# Fitting an antibody to a DUF1330 protein

The antibody Fv in this study covered a patch of helix, strand and loop on a DUF1330 domain-containing protein from Burkholderiaceae, where charged side chains lay beside exposed nonpolar ones.

Target sequence: MSAYVVAEVEVKDRAAYESYLPIAAEALKIYGGKFIARGGVAEALEGEPAKPRVVIIEFASAEQARRWHSSPEYAPGLKMRQAAADARLLLVDGL

Starting antibody: VH: QVKLVQSGAEVKKPGASVKVSCKASGYTFTLFNIAWVRQAPGQGLEWIGEIDPEDLETNYAQKFQGRATMTADTSTSTVYMELSSLRSEDTAVYYCARATSLDGVMTVWGQGTTVTVSS VL: DIQMTQSPSSLSASVGDRVTITCQASQDLIYALNWYQQKPGKAPKLLIYYASSLYSGVPSRFSGSGSGTDYTFTISSLQPEDIATYYCQQDYTKSLTFGGGTKVEIK

Predicted starting complex, target first:
Amino acid sequence: MSAYVVAEVEVKDRAAYESYLPIAAEALKIYGGKFIARGGVAEALEGEPAKPRVVIIEFASAEQARRWHSSPEYAPGLKMRQAAADARLLLVDGL
Amino acid sequence: QVKLVQSGAEVKKPGASVKVSCKASGYTFTLFNIAWVRQAPGQGLEWIGEIDPEDLETNYAQKFQGRATMTADTSTSTVYMELSSLRSEDTAVYYCARATSLDGVMTVWGQGTTVTVSS
Amino acid sequence: DIQMTQSPSSLSASVGDRVTITCQASQDLIYALNWYQQKPGKAPKLLIYYASSLYSGVPSRFSGSGSGTDYTFTISSLQPEDIATYYCQQDYTKSLTFGGGTKVEIK
Repeated sequence: MSAYVVAEVEVKDRAAYESYLPIAAEALKIYGGKFIARGGVAEALEGEPAKPRVVIIEFASAEQARRWHSSPEYAPGLKMRQAAADARLLLVDGL
Repeated sequence: QVKLVQSGAEVKKPGASVKVSCKASGYTFTLFNIAWVRQAPGQGLEWIGEIDPEDLETNYAQKFQGRATMTADTSTSTVYMELSSLRSEDTAVYYCARATSLDGVMTVWGQGTTVTVSS
Repeated sequence: DIQMTQSPSSLSASVGDRVTITCQASQDLIYALNWYQQKPGKAPKLLIYYASSLYSGVPSRFSGSGSGTDYTFTISSLQPEDIATYYCQQDYTKSLTFGGGTKVEIK
């Protein structure tokens, strides 16, 4: 059963954020993350606006998504992203 | 050091094509998009399109659809932009710029390539 | 495509003056608007992204604000090295567009 990480991102330090991207990409590759939405502005149809950019990443399972997020491969990237951007990451079970 | 280095100036006749190169260094080539922006003499900036070197997908401004062709060679970390059926109004400086697939913010720019179209 | 109307097309100000440039979009950009500086004979250089975020290494006298269709770029105290043309650029859609530019001169 697929699972999805929905990330809302507001970049605060652009140069630092761009340095983070290779680390993020490598960790996603190791844990089988696949982008199904990347880039573009998220429009709020109702409620509080999302952060400016939304990324949706598909994983084979919620367990695999959790393994990615807590992984040693992603850990340096997580730290860099948190320093460079304000983000909210949600894990959502698929059908 | 992230760097984009472009090919040299070109002089072309109307009806010809031109192919400008942009060689990237200092980062993982396939992880960022390359955009192309031109500027005619005394005029503003005009976005032509972009290429994702990972999957070679391209996105062109409507004005350039059918005339512009972007390609990438991952073995040399080089992007090419070819513009066909040249006219005098295509005389411009052509820039490449690095962007993310997250958004269209262009943080690193090449030095520009002057293309002159004259009879 | 999203039309970007930038004004004024040129301005002249004294060192130390506050300079304001506006950019109007044909639709709501939801802050997806960036500002670039271009000096003669040089490639553009990013100053502001996401309407108000200052790019690394850019002096704090540069700022951006606005929302919806209306965005503003400000130089709080004009310096001689700020002589340049300034461009807004939207990235709300994947078909990017620039404003027409504002040439800033020192009188």

Antibody residues carry H: (heavy chain) or L: (light chain), and target residues have no prefix. Numbering is sequential along each chain.

The heavy chain lay against the target helix bearing Arg14, Glu18 and Leu21, while the light chain reached Glu10, Val41 and Pro52. Both touched Arg14 and Arg53. Each candidate was made from, and compared with, the parent sequence, meaning the best design so far. All structures and binding effects here were computed and would need experiments to confirm them.

## 1. H:Phe32Asn

H:Phe32, in CDR-H1, rested against Glu18 and Leu21. Given asparagine there, the model expected greatly diminished binding. No reliable binding pose emerged, perhaps because a small amide could not replace the ring's broad nonpolar face. Phenylalanine stayed.

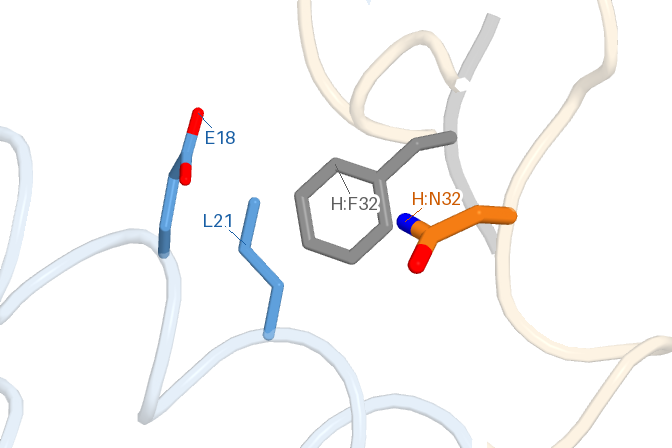
H:Phe32Asn beside Glu18 and Leu21, with the old side chain gray, the new one orange and target residues blue. Only one of the repeated predictions is pictured each time, with dashes for its possible hydrogen bonds; some don't hold up in repeat predictions, and the text doesn't count them.

## 2. L:Ile30Arg

L:Ile30, in CDR-L1, only grazed Val41. In a word, the prediction for arginine was "better". The longer side chain reached Pro49, which plausibly outweighed the loss of a hydrogen bond between L:Ser56 and Asp13. This candidate became the parent sequence.

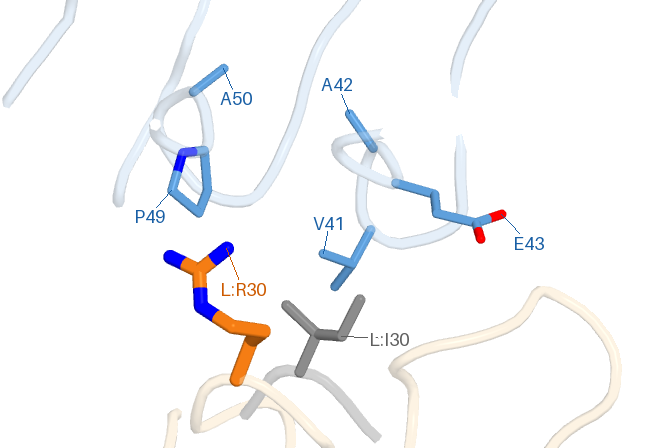
L:Ile30Arg with Val41, Ala42, Pro49 and Ala50.

## 3. H:Asp103Tyr/L:Tyr55Trp

H:Asp103, in CDR-H3, formed a salt bridge with Arg14 and touched Arg53, while L:Tyr55, in CDR-L2, covered Arg14 and Ala15. Checked in silico, the pair looked like a major downgrade and was dropped. The antibody could not be placed with confidence. Lost charge pairing or added bulk could have been responsible.

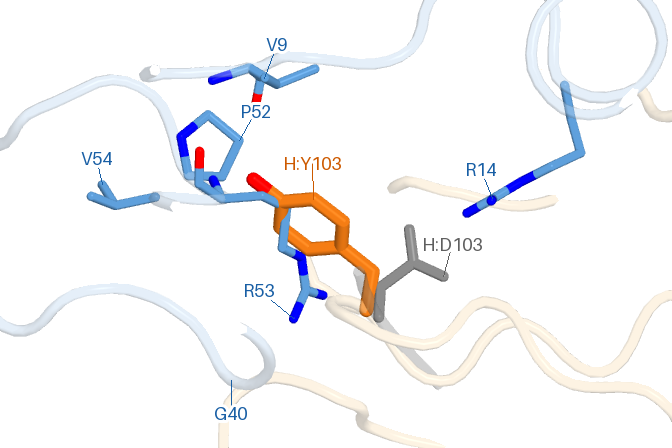
H:Asp103Tyr overlaid on the parent pose, near Arg14 and Arg53.

## 4. H:Asp103Ser

This time the aspartate contacting Arg14 and Arg53 was replaced alone. By the model's estimate, serine probably impaired binding severely, and the pose was uncertain. Since even a small neutral residue failed, the negative charge likely mattered between these arginines. Aspartate was retained.

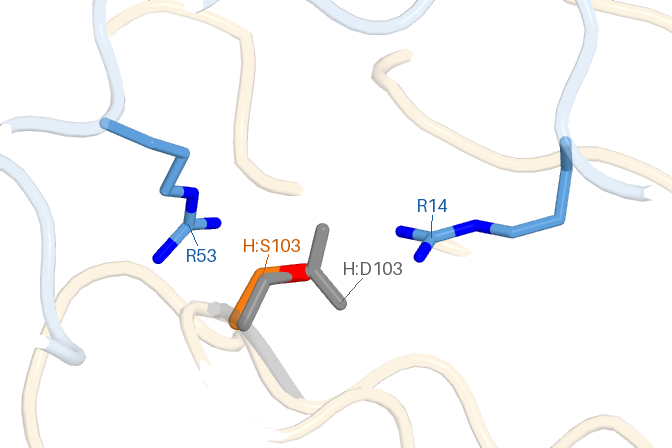
H:Asp103Ser overlaid on the parent pose, with Arg14 and Arg53.

## 5. H:Leu31Phe/L:Lys94Ser

H:Leu31, in CDR-H1, sat on Pro22 and Ala25. L:Lys94, in CDR-L3, touched Gly39 and hydrogen-bonded to the Arg38 backbone. Given both swaps, the candidate was expected to fall far short of the parent sequence in binding, and it was discarded.

Phenylalanine added contact with Glu26, but serine made no lasting contact, and H:Ser101 lost its backbone hydrogen bond to Gly39. A looser hold on that target loop may have outweighed the gains.

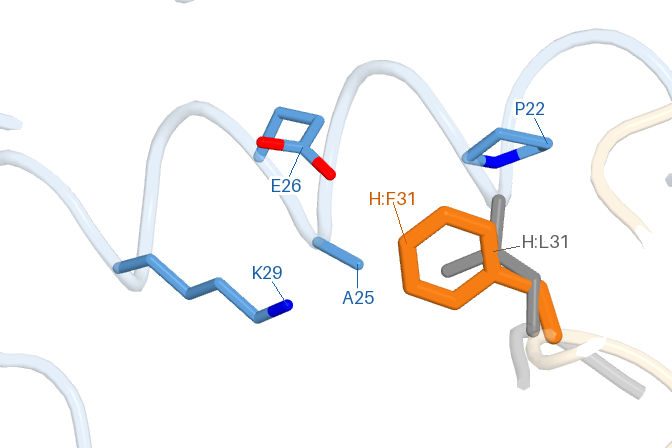
H:Leu31Phe with Pro22, Ala25 and Glu26.

## 6. H:Leu31Tyr/L:Tyr49Gln

H:Leu31 still touched Pro22 and Ala25. The framework residue L:Tyr49 leaned on Arg14 and hydrogen-bonded to the backbone of Lys12 and Arg14. When both swaps entered the parent sequence, predicted binding improved, and they were kept.

H:Tyr31 preserved the helix contacts and hydrogen-bonded to Glu26. L:Gln49 bonded to Arg14 and the Val11 backbone, while L:Ser53 gained a bond to the Lys12 backbone. Better polar pairing at either site could explain the gain.

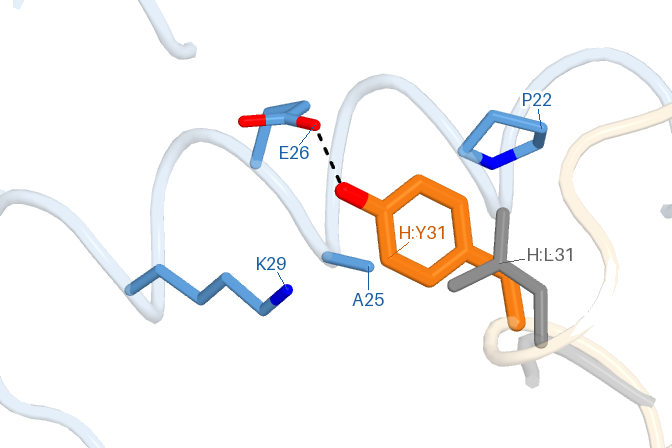
H:Leu31Tyr with Pro22, Ala25 and Glu26.

## 7. H:Tyr31Leu/H:Ser101Lys

H:Tyr31 contacted Pro22, Ala25 and Glu26, and H:Ser101, in CDR-H3, hydrogen-bonded to Arg38 and, backbone to backbone, to Gly39. Given the restored leucine and the new lysine, the model expected improved binding. Both were carried forward.

Leucine gave up Glu26, and lysine lay against Arg38 despite their like charges, without serine's hydrogen bonds. Although L:Arg30 regained contact with Pro49, the contacts did not readily explain the result.

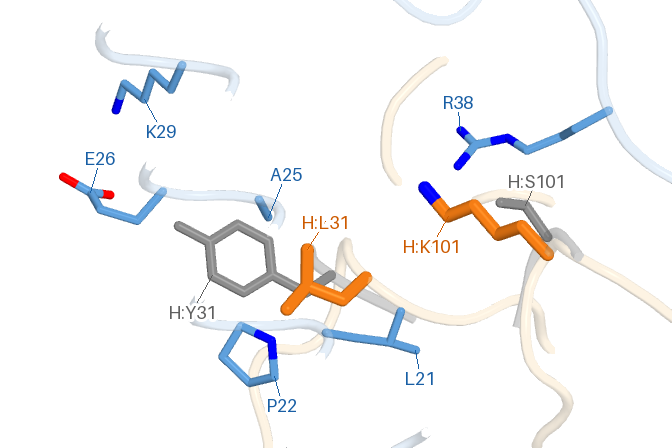
H:Tyr31Leu/H:Ser101Lys with Pro22, Ala25, Glu26 and Arg38.

## 8. H:Leu102Lys/L:Tyr50Leu

H:Leu102, in CDR-H3, nestled among Val9, Tyr17 and Arg53, and L:Tyr50, in CDR-L2, lay on Glu10 and Pro52. Summed up briefly, the prediction was "far worse", and neither swap was kept. No dependable pose was found. A positive charge in a partly nonpolar site beside Arg53 was a plausible cause, though the lost ring could also have contributed.

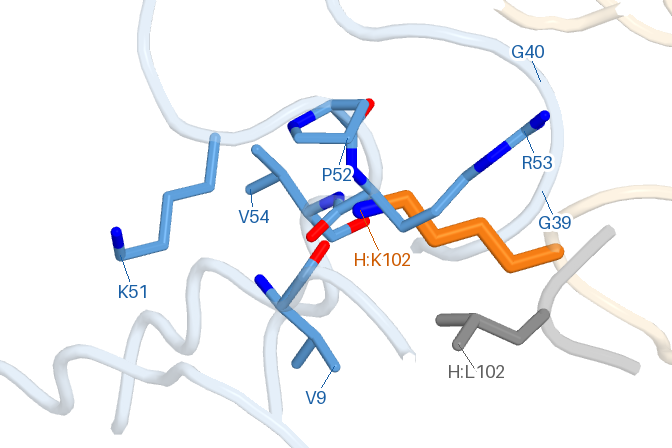
H:Leu102Lys overlaid on the parent pose, near Val9, Pro52 and Arg53.

## 9. H:Leu102Phe/L:Tyr55Asn

H:Leu102 occupied that same site, and L:Tyr55 touched Arg14. Checked computationally, these swaps looked like a downgrade and were set aside.

Phenylalanine kept Tyr17 but traded Val9 and Arg53 for Leu21 and Arg38, while asparagine bonded to the Arg14 backbone. The pose shifted, and H:Asp103 lost its contact with Arg53. The larger ring may have fitted only by displacing the antibody.

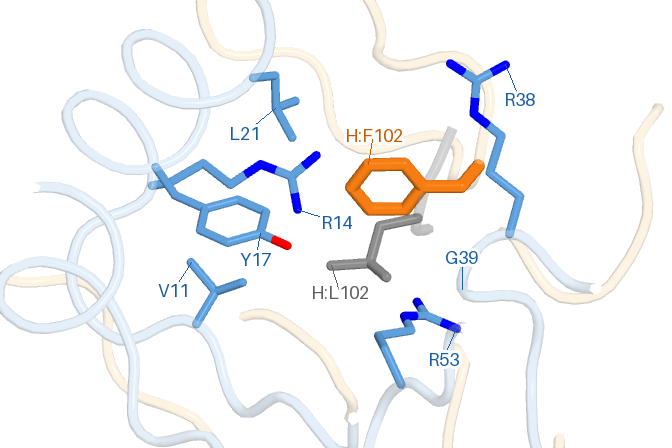
H:Leu102Phe with Tyr17, Leu21, Arg38 and Arg53.

## 10. H:Val105Arg/L:Tyr55His

H:Val105, in CDR-H3, and L:Tyr55 both pressed against Arg14. According to the model, replacing them probably impaired binding badly, so both stayed. The complex had no trustworthy pose. The new arginine may have crowded and repelled Arg14, although its effect could not be separated from that of histidine.

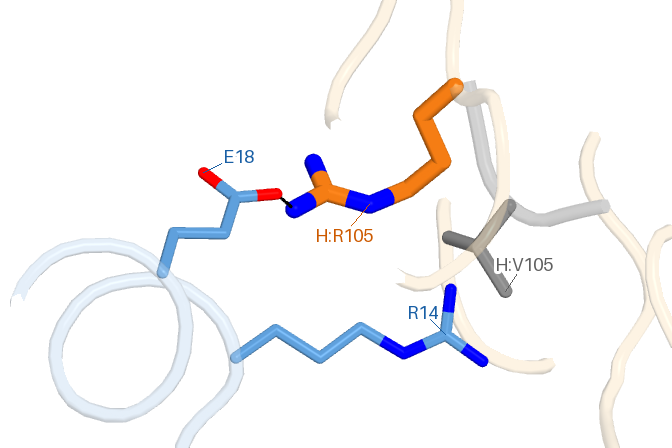
H:Val105Arg with Arg14 and Glu18.

## 11. H:Thr107Gln/L:Gln49Trp

H:Thr107, in CDR-H3, touched Arg14 and Glu18, hydrogen-bonding to the latter. L:Gln49 bonded to Arg14 and the Val11 backbone. Given these swaps, the candidate was expected to fall short of the parent sequence, and it was not kept.

H:Gln107 retained only the Glu18 bond. Tryptophan lay across Val11, Lys12 and Arg14 without hydrogen bonds, and L:Ser53 lost its bond to Lys12. Bulk seemed a poor substitute for polar pairing.

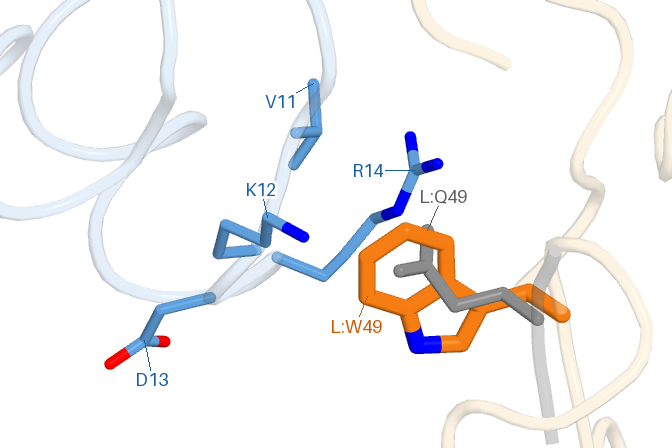
L:Gln49Trp with Val11, Lys12, Asp13 and Arg14.

## 12. H:Phe32Thr/L:Arg30Leu

H:Phe32 covered Glu18 and Leu21, while L:Arg30 by now touched Pro49 and hydrogen-bonded to the backbone of Ala42 and Ala50. When both swaps were introduced, predicted binding weakened sharply, and they were rejected. The pose was unresolved. Threonine lacked the ring and leucine's side chain could not donate hydrogen bonds, so either might have hurt.

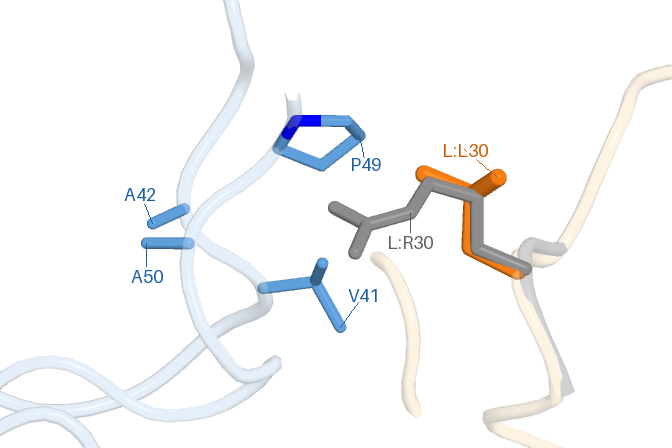
L:Arg30Leu overlaid on the parent pose, near Ala42, Pro49 and Ala50.

## 13. L:Arg30Tyr/L:Ser56Tyr

L:Arg30 bridged Ala42 and Ala50, whereas L:Ser56, in CDR-L2, merely brushed Asp13 and Ala15. Given two tyrosines, the model expected much diminished binding, and the parent sequence stood. No convincing pose emerged. Tyrosine perhaps could not reproduce arginine's bridge, though bulk at L:56 was another possible cause.

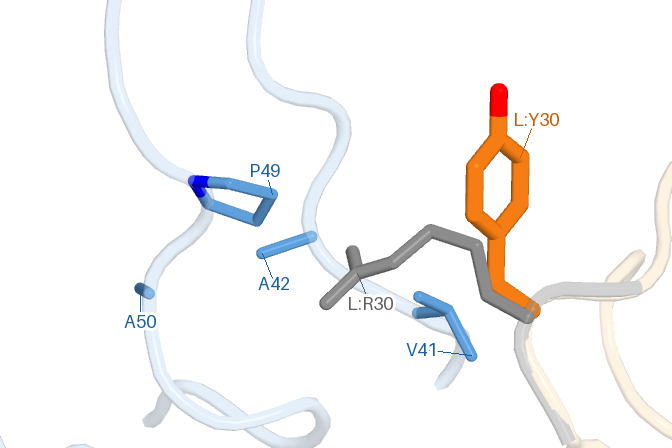
L:Arg30Tyr overlaid on the parent pose, near Ala42, Pro49 and Ala50.

## 14. H:Lys101Thr/L:Gln49Tyr

H:Lys101 lay against Arg38, and L:Gln49 bonded to Val11 and Arg14. In short, the computed verdict was "much worse", and both swaps were dropped.

Threonine hydrogen-bonded to Arg38, and tyrosine recovered its earlier backbone bonds, while L:Ser53 lost its bond to Lys12. These contacts hardly explained so large a drop. Together with candidate 6, the result suggested a preference for glutamine at L:49, without isolating it.

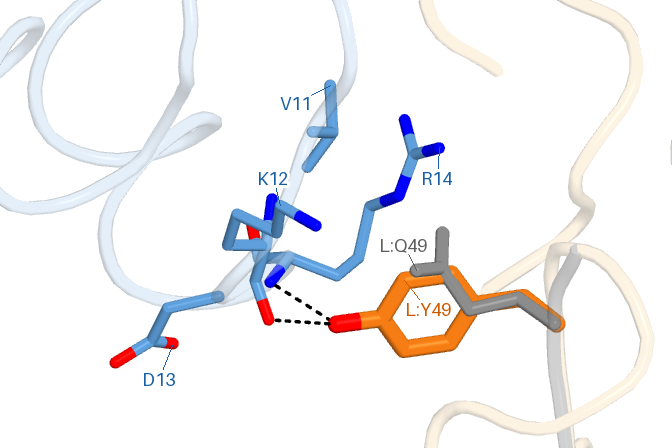
L:Gln49Tyr with Val11, Lys12, Asp13 and Arg14.

## 15. L:Tyr50Arg/L:Ser53His

In CDR-L2, L:Tyr50 touched Glu10 and Pro52, and L:Ser53 bonded to the Lys12 backbone. Checked in silico, the pair looked like a wash and was not adopted. Arginine kept the Pro52 contact but approached the like-charged Arg53, while histidine rested on Lys12. The swaps may have been mild, or may have offset each other.

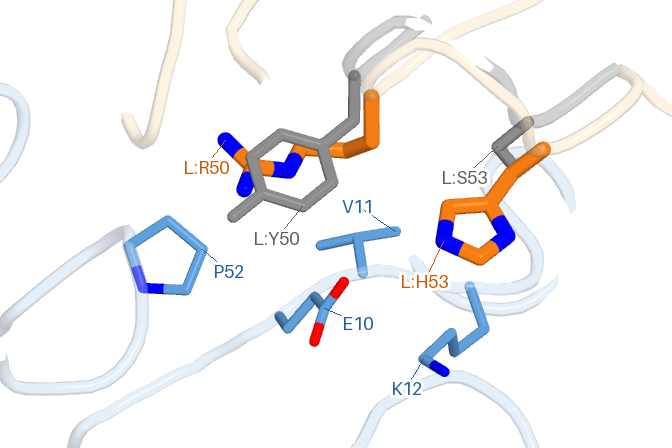
L:Tyr50Arg/L:Ser53His with Glu10, Lys12 and Pro52.

## 16. L:Ser53Tyr/L:Ser95Arg

L:Ser53 held the Lys12 backbone, while L:Ser95, in CDR-L3, had no persistent target contact. By the model's estimate, these swaps probably improved binding, and both joined the parent sequence.

Tyrosine spread over Glu10 and Lys12 and hydrogen-bonded to Glu10, while L:Gln49 picked up a bond to the Lys12 backbone. L:Arg95 found no lasting partner on the target, making tyrosine the likelier, though unproven, contributor.

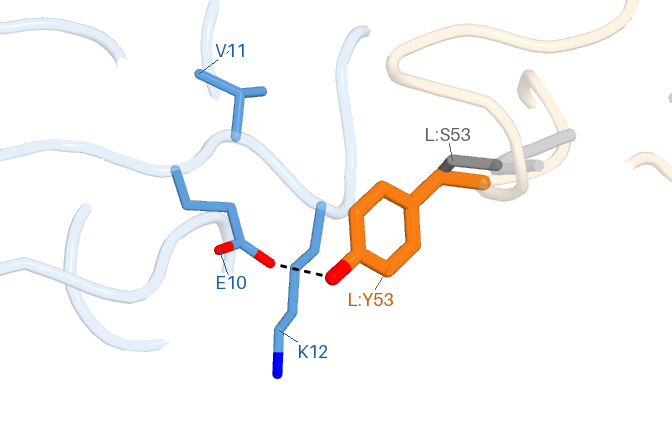
L:Ser53Tyr with Glu10, Val11 and Lys12.

## 17. H:Arg98Gly/L:Tyr50Leu

H:Arg98, in CDR-H3, formed a salt bridge with Glu18, and L:Tyr50 touched Glu10 and Pro52. With both replaced, the candidate was expected to bind far less well than the parent sequence, and it was discarded.

Leucine kept tyrosine's partners, but glycine lost Glu18, and L:Gln49 lost its Lys12 bond. The missing salt bridge, perhaps with a floppier loop, seemed the likelier cause.

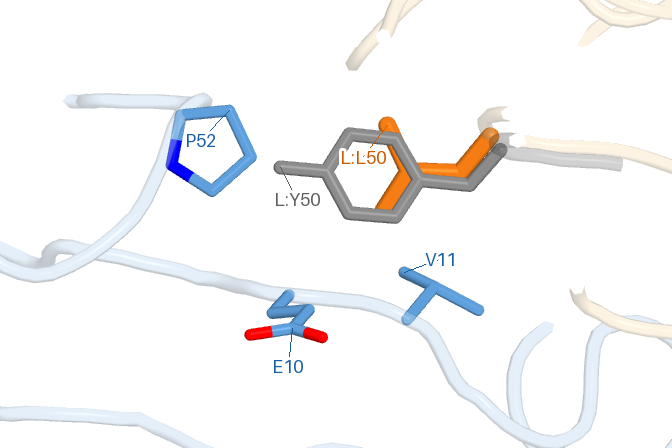
L:Tyr50Leu with Glu10, Val11 and Pro52.

## 18. H:Thr30Glu

H:Thr30, in CDR-H1, made no sustained target contact. When glutamate was introduced, predicted binding was essentially unchanged, and threonine stayed. The new side chain also found no partner, presumably lying too far away to matter.

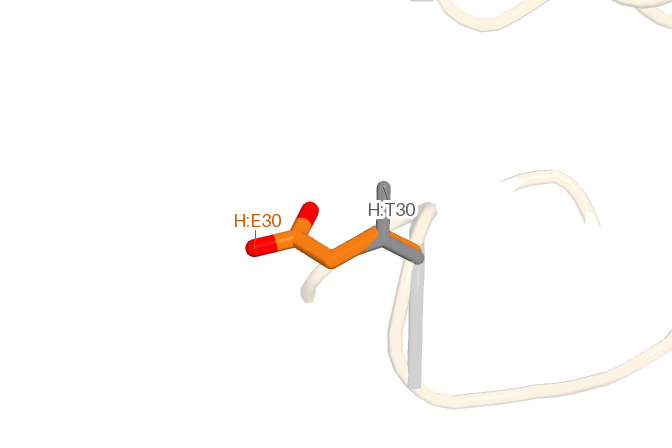
H:Thr30Glu, with no target residue near enough to draw.

## What this target wants from a binder

Candidate 16 was the best design, predicted to bind far better than the start and modelled with a confident interface. It carried H:Ser101Lys/L:Ile30Arg/L:Tyr49Gln/L:Ser53Tyr/L:Ser95Arg.

Final antibody: VH: QVKLVQSGAEVKKPGASVKVSCKASGYTFTLFNIAWVRQAPGQGLEWIGEIDPEDLETNYAQKFQGRATMTADTSTSTVYMELSSLRSEDTAVYYCARATKLDGVMTVWGQGTTVTVSS VL: DIQMTQSPSSLSASVGDRVTITCQASQDLRYALNWYQQKPGKAPKLLIQYASYLYSGVPSRFSGSGSGTDYTFTISSLQPEDIATYYCQQDYTKRLTFGGGTKVEIK

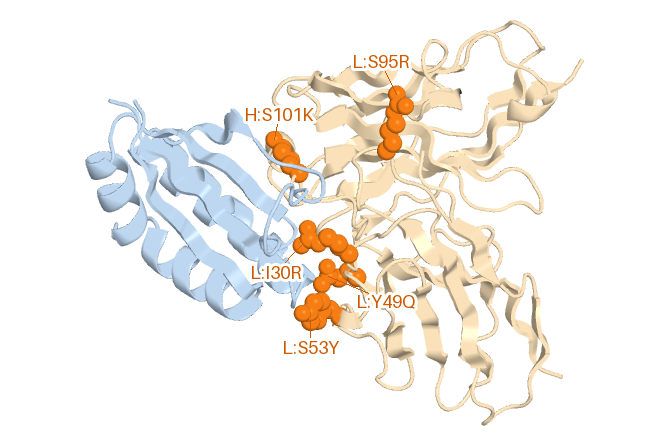
The final complex, with the target pale blue, the antibody pale orange and side chains that differ from the start as orange spheres.

The predictions favored an aromatic ring at H:32 against Glu18 and Leu21, an acid at H:103 between Arg14 and Arg53, and arginine at L:30 reaching the loops around Ala42 and Pro49. Single swaps supported each of these choices.

Paired swaps pointed less firmly to arginine at H:98 opposite Glu18, leucine at H:102 among Val9, Tyr17 and Arg53, and H:Val105 and L:Tyr55 around Arg14. Along the stretch from Glu10 to Arg14, the predictions favored hydrogen-bonding partners, with glutamine at L:49 and tyrosine at L:53. Lysine at H:101 was accommodated beside Arg38 for unclear reasons.

The changes to avoid, on this evidence, were removing the salt bridges, shrinking H:32, and putting positive charge or extra bulk at H:102 or H:105.